The target is ribosomal protein L36 from Cyanobacteriota, or possibly one domain of it. Its binding site combines hydrophobic side chains, mostly on helices, with several arginines and a few acidic residues.

Target sequence: MNWYSQLTRLILSFYREDPIQLEQLQVIKSCRLSRRWGTLRIDCRDMQTANAVQGAIALIREPVAQLRLAQQISISVNGVLVRALPVHPFRLTT

The starting design, a 94-residue minibinder: SRAQRRVDREMERLEESFRVVGREHEALARRGEGYVRALFAGLEAEVAKFEAKVDRIVAGESPREARDLRDAAIDRVFSLLVEALERYERAAAQ

All structures here, and every rise or fall in binding, come from computation and have not been checked by experiment. Each variant is compared with the baseline, the best design up to that point.

## Variant 1: E86Q

Binder Glu86, on helix 3, lies against target Arg9 and forms a salt bridge with it. What happens when E86Q removes the charge?

Prediction: Affinity is about the same, and the swap is not kept. Gln86 only grazes target Arg9, while binder Glu89 gains a salt bridge to target Arg16, which may compensate.

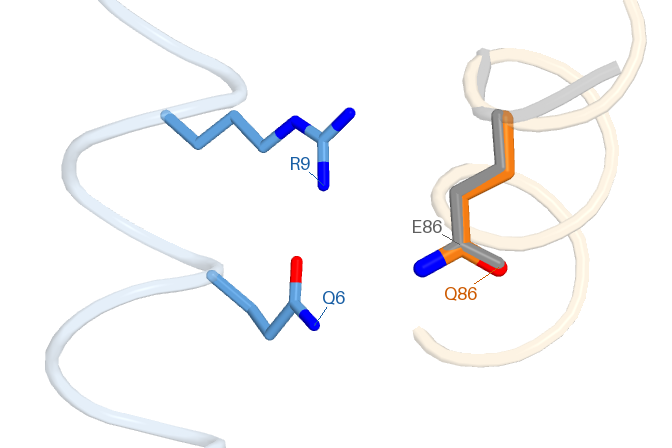
E86Q beside target Gln6 and Arg9, with the old side chain gray, the new one orange and target residues blue. Here and below, any dashes link polar atoms that lie close in one sampled model; a bond that most other predictions lack is treated as absent in the text.

## Variant 2: E51F and L85F

On binder helix 2, Glu51 pairs with target Arg68; on helix 3, Leu85 touches target Ser13. How does the design fare with phenylalanine at both?

Prediction: It is expected to bind more weakly, so the baseline stands. Phe51 finds no lasting partner, Phe85 adds target Leu10, and binder Glu89 loses its bridge to target Arg9. Lost charge pairs may outweigh the added packing, though neither swap can be blamed alone.

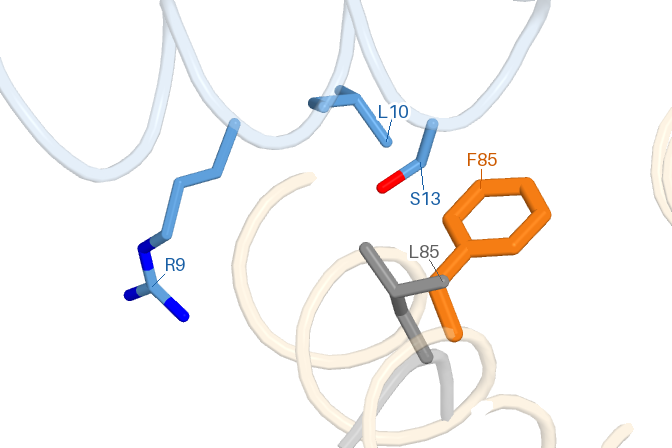
L85F with target Arg9, Leu10 and Ser13.

## Variant 3: V82T

Val82, on binder helix 3, rests against target Gln6 and Leu10. Does it matter if V82T replaces a methyl group with a hydroxyl?

Prediction: Binding hardly changes, and valine stays. Thr82 keeps target Gln6 but loses Leu10, so a similar shape may be enough here.

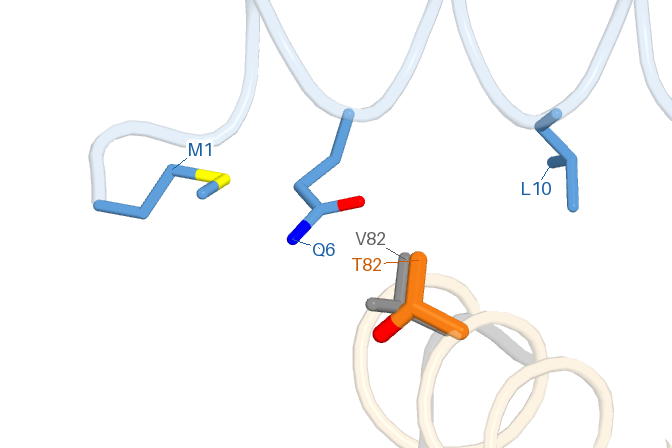
V82T with target Met1, Gln6 and Leu10.

## Variant 4: E89Y

Binder Glu89, on helix 3, makes a salt bridge to target Arg9 and a hydrogen bond to Ser13. What does an aromatic ring do in its place?

Prediction: Modelled affinity is much lower, and the swap is dropped. Tyr89 keeps the hydrogen bond and lies against target Ser13 and Arg16, but the salt bridge is gone. That loss may matter on this baseline, although the contacts do not fully explain so large a fall.

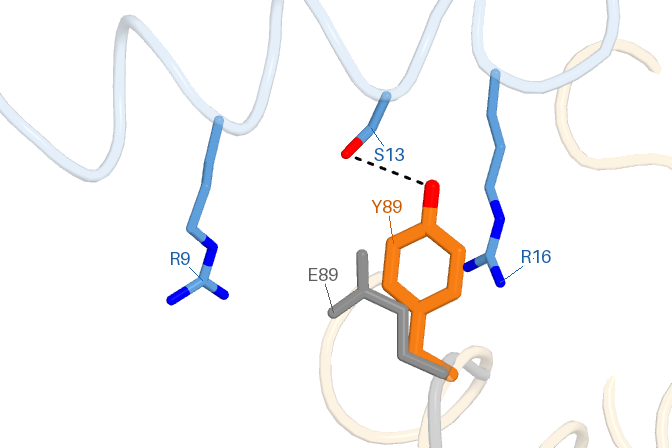
E89Y with target Arg9, Ser13 and Arg16.

## Variant 5: F78W and L85F

Phe78, on binder helix 3, touches target Met1, Trp3, Gln6, Leu7 and Leu10, while binder Leu85 meets target Ser13. What follows from enlarging both?

Prediction: The variant is predicted to bind more weakly and is set aside. Trp78 keeps target Leu7 and Leu10 and shifts toward Arg35, Val64 and Leu69, hydrogen bonding to the Leu69 backbone. Phe85 stays on target Ser13, and binder Glu89 trades its bridge to target Arg9 for one to Arg16. The extra bulk may fit poorly, but the two effects cannot be separated.

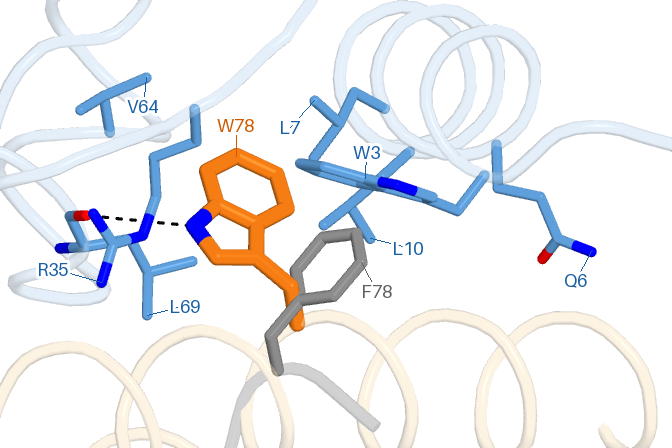
F78W with target Trp3, Gln6, Leu7, Leu10, Arg35, Val64 and Leu69.

## Variant 6: E86D

Binder Glu86 meets target Arg9 through both packing and charge. What if E86D shortens it by one carbon?

Prediction: Computed affinity is higher, making this the baseline. Asp86 holds the salt bridge without the packing. Binder Glu89 gains a bridge to target Arg16, and binder Phe78 exchanges target Met1 for Leu69. The shorter acid may hold its partner with less loss of flexibility.

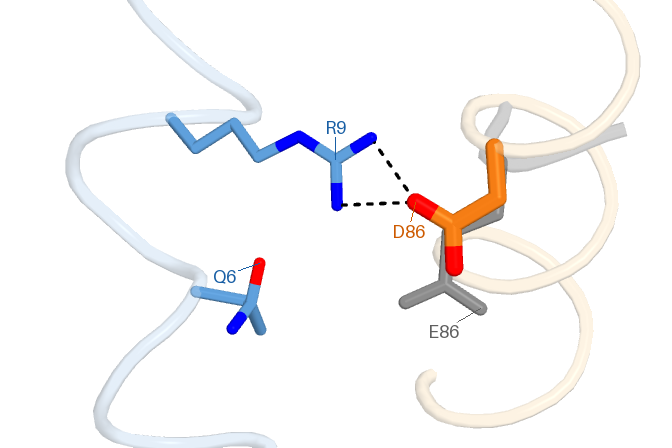
E86D with target Gln6 and Arg9.

## Variant 7: F40L

In this baseline, Phe40 on binder helix 2 sits against target Ser13, Phe14 and Leu67. How does leucine compare with the ring?

Prediction: Far weaker binding is expected, so phenylalanine remains. Leu40 still reaches target Phe14 and Leu67 but loses Ser13, and binder Leu85 comes away from target Arg9. Leucine's particular shape may suit this patch poorly; the modest contact changes leave the size of the drop unexplained.

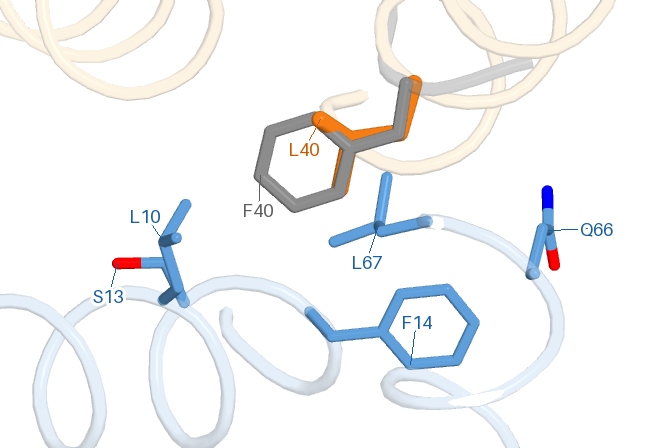
F40L with target Leu10, Ser13, Phe14, Gln66 and Leu67.

## Variant 8: R37K

Arg37, on binder helix 2, touches target Phe14 and Tyr15, hydrogen bonds to the Phe14 backbone and pairs with Asp18. Can lysine stand in?

Prediction: Affinity is essentially unchanged, and arginine is retained. Lys37 loses both polar links but stays against the two aromatic residues and adds a backbone hydrogen bond to target Gln66. The packing may count for more than those particular links.

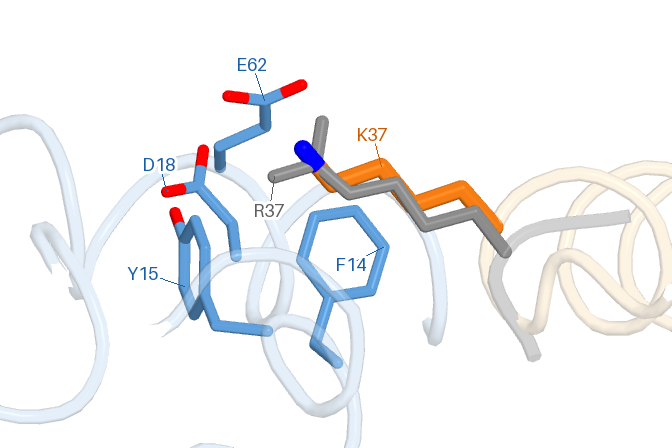
R37K with target Phe14, Tyr15, Asp18 and Glu62.

## Variant 9: A48W

Ala48, on binder helix 2, only brushes target Arg68. What comes of putting a large ring there?

Prediction: Predicted affinity is lower, and alanine stays. Trp48 lies against target Arg68, but binder Glu44 loses its salt bridge to that arginine. The ring may disturb the local arrangement more than its new contact repays.

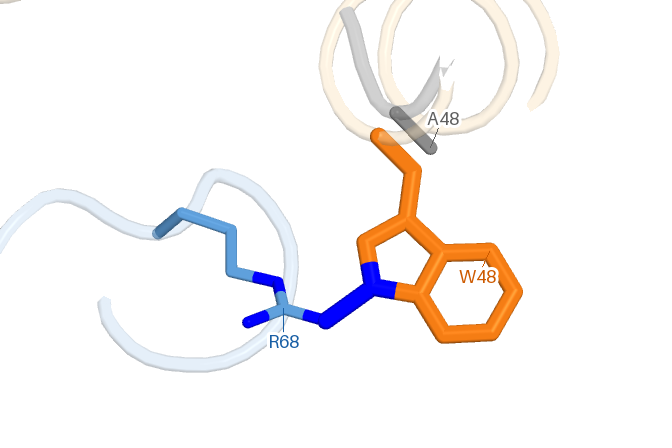
A48W with target Arg68.

## Variant 10: Y35T and E44A

Tyr35, in a binder loop, touches target Glu17, and Glu44, on binder helix 2, pairs with target Arg68. What happens when both shrink?

Prediction: The design is predicted to bind more tightly, and both swaps join E86D in the baseline. Thr35 still touches target Glu17, while Ala44 gives up the bridge and meets target Gln66. Binder Phe40 gains target Leu10, and binder Asp71 bonds to target Arg35 and the Trp37 backbone. Smaller side chains may let the helices settle better, though neither swap earns the credit alone.

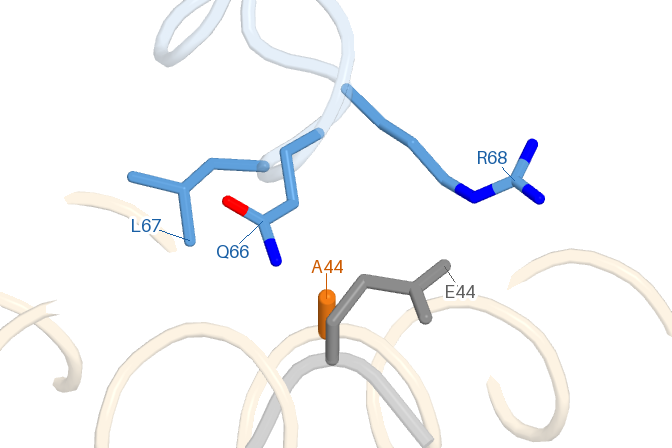
E44A with target Gln66, Leu67 and Arg68.

## Variant 11: F78I

Binder Phe78 now contacts target Trp3, Gln6, Leu7 and Leu10. How does a smaller, branched hydrophobe fare there?

Prediction: Modelled affinity is higher, and F78I is carried forward. Ile78 touches target Gln6, Leu7 and Leu69. Along the same helix, binder Asp68 gains a hydrogen bond to target Trp37, and binder Asp71 meets target Arg36. Removing the ring plausibly helps helix 3 seat against that part of the target.

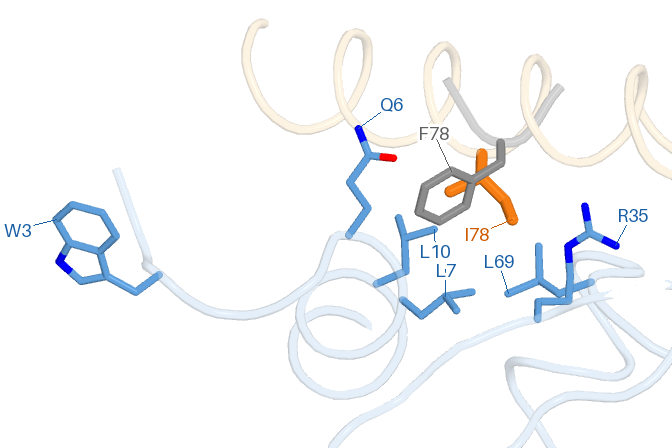
F78I with target Trp3, Gln6, Leu7, Leu10, Arg35 and Leu69.

## Variant 12: R67W

Arg67, on binder helix 3, lies against target Trp37. Does that ring prefer another tryptophan as its neighbour?

Prediction: The two designs come out about level, so the baseline holds. Trp67 touches the same residue, suggesting that either flat group offers a comparable surface.

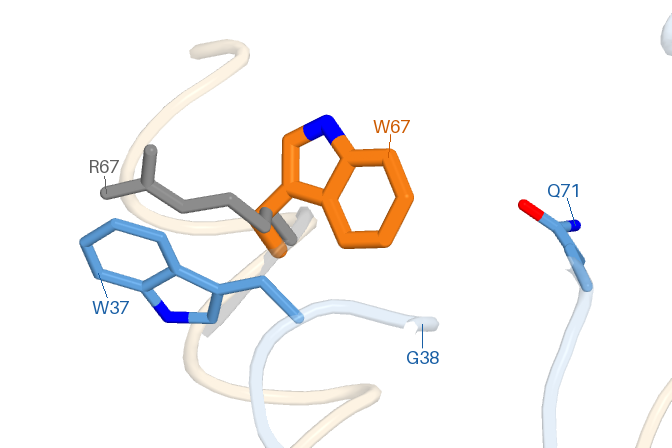
R67W with target Trp37, Gly38 and Gln71.

## Variant 13: V47A

Val47, on binder helix 2, touches target Arg68. What is the effect of trimming it to alanine?

Prediction: Little changes in expected affinity, and valine is kept. Ala47 has no stable contact, and binder Ile78 loses target Leu7, so the valine's packing appears to contribute little.

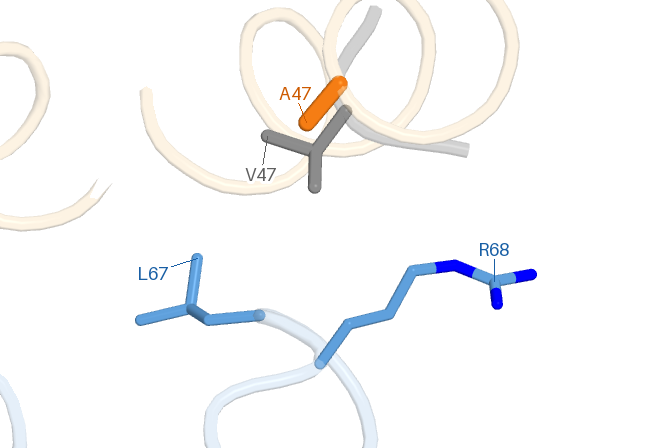
V47A with target Leu67 and Arg68.

## Variant 14: F40V

Binder Phe40 now lies among target Leu10, Phe14 and Leu67. What does valine make of this patch?

Prediction: Computed affinity is similar, and the swap is not adopted. Val40 contacts target Phe14, Gln66 and Leu67, while binder Val36 picks up target Phe14 and Glu17, perhaps compensating for the ring. Size alone therefore seems not to explain the leucine result, although the baselines differ.

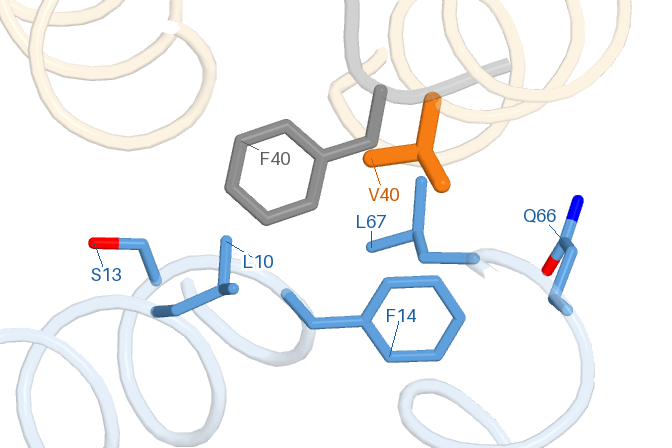
F40V with target Leu10, Ser13, Phe14, Gln66 and Leu67.

## Variant 15: V36L

Val36, on binder helix 2, touches target Ser13 and Arg16 and makes a backbone hydrogen bond to Glu17. Does one more carbon make a difference?

Prediction: The variant is expected to bind about as tightly, and valine remains. Leu36 keeps all those contacts, probably because a backbone bond asks little of the side chain and either hydrophobe fits.

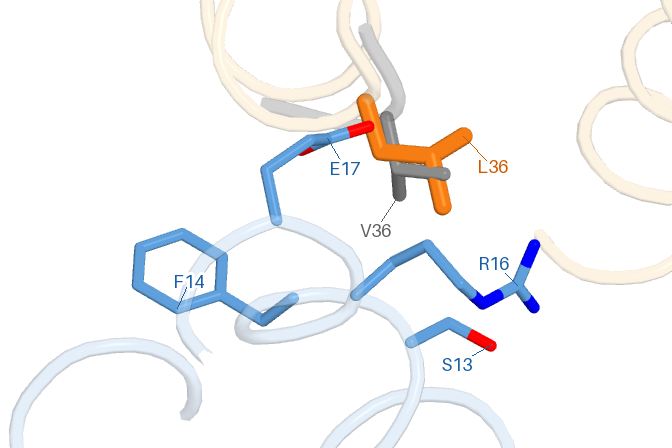
V36L with target Ser13, Phe14, Arg16 and Glu17.

## Variant 16: E89W

Binder Glu89 now bridges target Arg9 and Arg16. What happens when tryptophan replaces the acid?

Prediction: Affinity stays roughly level, and glutamate is retained. Trp89 loses both bridges but lies against target Arg16. That ring contact may compensate while binder Asp86 holds target Arg9. Tyrosine also touched Arg16, on an earlier baseline, so the contrast is not fully explained.

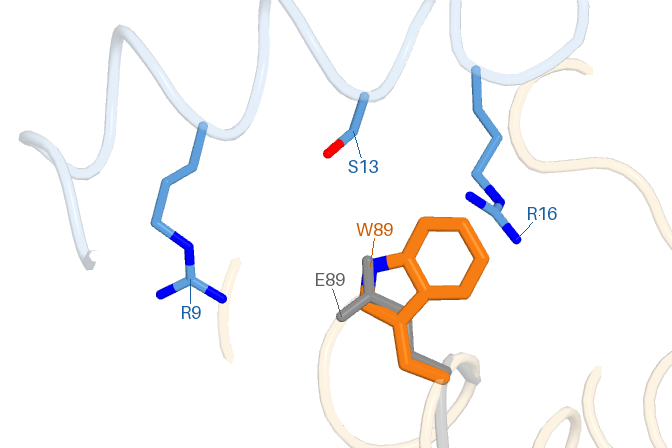
E89W with target Arg9, Ser13 and Arg16.

## Variant 17: I78A

Binder Ile78 contacts target Gln6, Leu7 and Leu69. What if only a methyl group is left?

Prediction: No clear change in binding emerges, so isoleucine stays. Ala78 touches only target Trp3. This suggests that the earlier gain owes more to removing the ring than to isoleucine's own contacts.

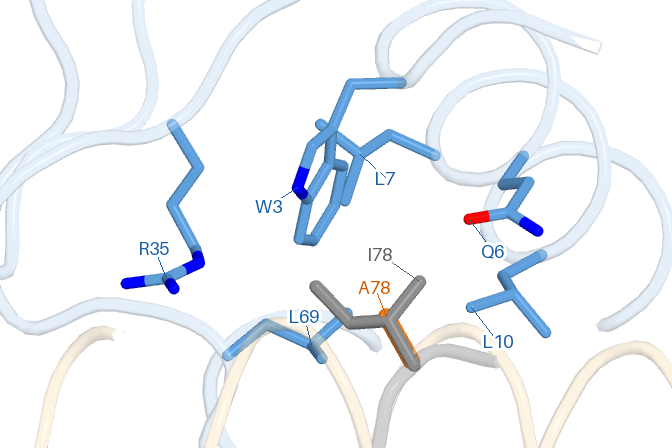
I78A with target Trp3, Gln6, Leu7, Leu10, Arg35 and Leu69.

## What this target wants

The best design overall is variant 11, carrying Y35T, E44A, F78I and E86D. It is predicted to bind far more tightly than the start, with a confidently modelled interface.

Final sequence: SRAQRRVDREMERLEESFRVVGREHEALARRGEGTVRALFAGLAAEVAKFEAKVDRIVAGESPREARDLRDAAIDRVISLLVEALDRYERAAAQ

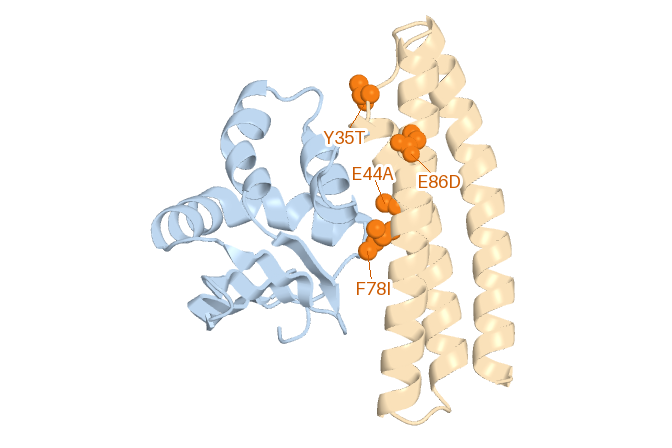
The final complex, with the target pale blue, the binder pale orange and side chains that differ from the start as orange spheres.

The predictions favor a hydrophobic centre of moderate bulk, where binder positions 40, 78, 81 and 82 cover target Leu7, Leu10, Phe14, Leu67 and Leu69. Position 78 does best with a nonaromatic residue, isoleucine or alanine. Position 40 accepts phenylalanine or valine, whereas leucine fares badly in the setting tried.

Around this centre, the favored design sets acids against the target's arginines: binder Glu51 at Arg68, binder Asp71 and Asp75 at Arg35, and binder Asp86 and Glu89 at Arg9, with Glu89 also reaching Arg16. Aspartate is preferred to glutamate at 86, and threonine at 35 with alanine at 44 is favored as a pair. Binder positions 36, 37, 47, 67 and 82 tolerate the swaps tried.

Added aromatic bulk brings no predicted gain. Tryptophan is tolerated at binder positions 67 and 89, but the predictions argue against Trp48, Tyr89, and Phe85 combined with either Phe51 or Trp78.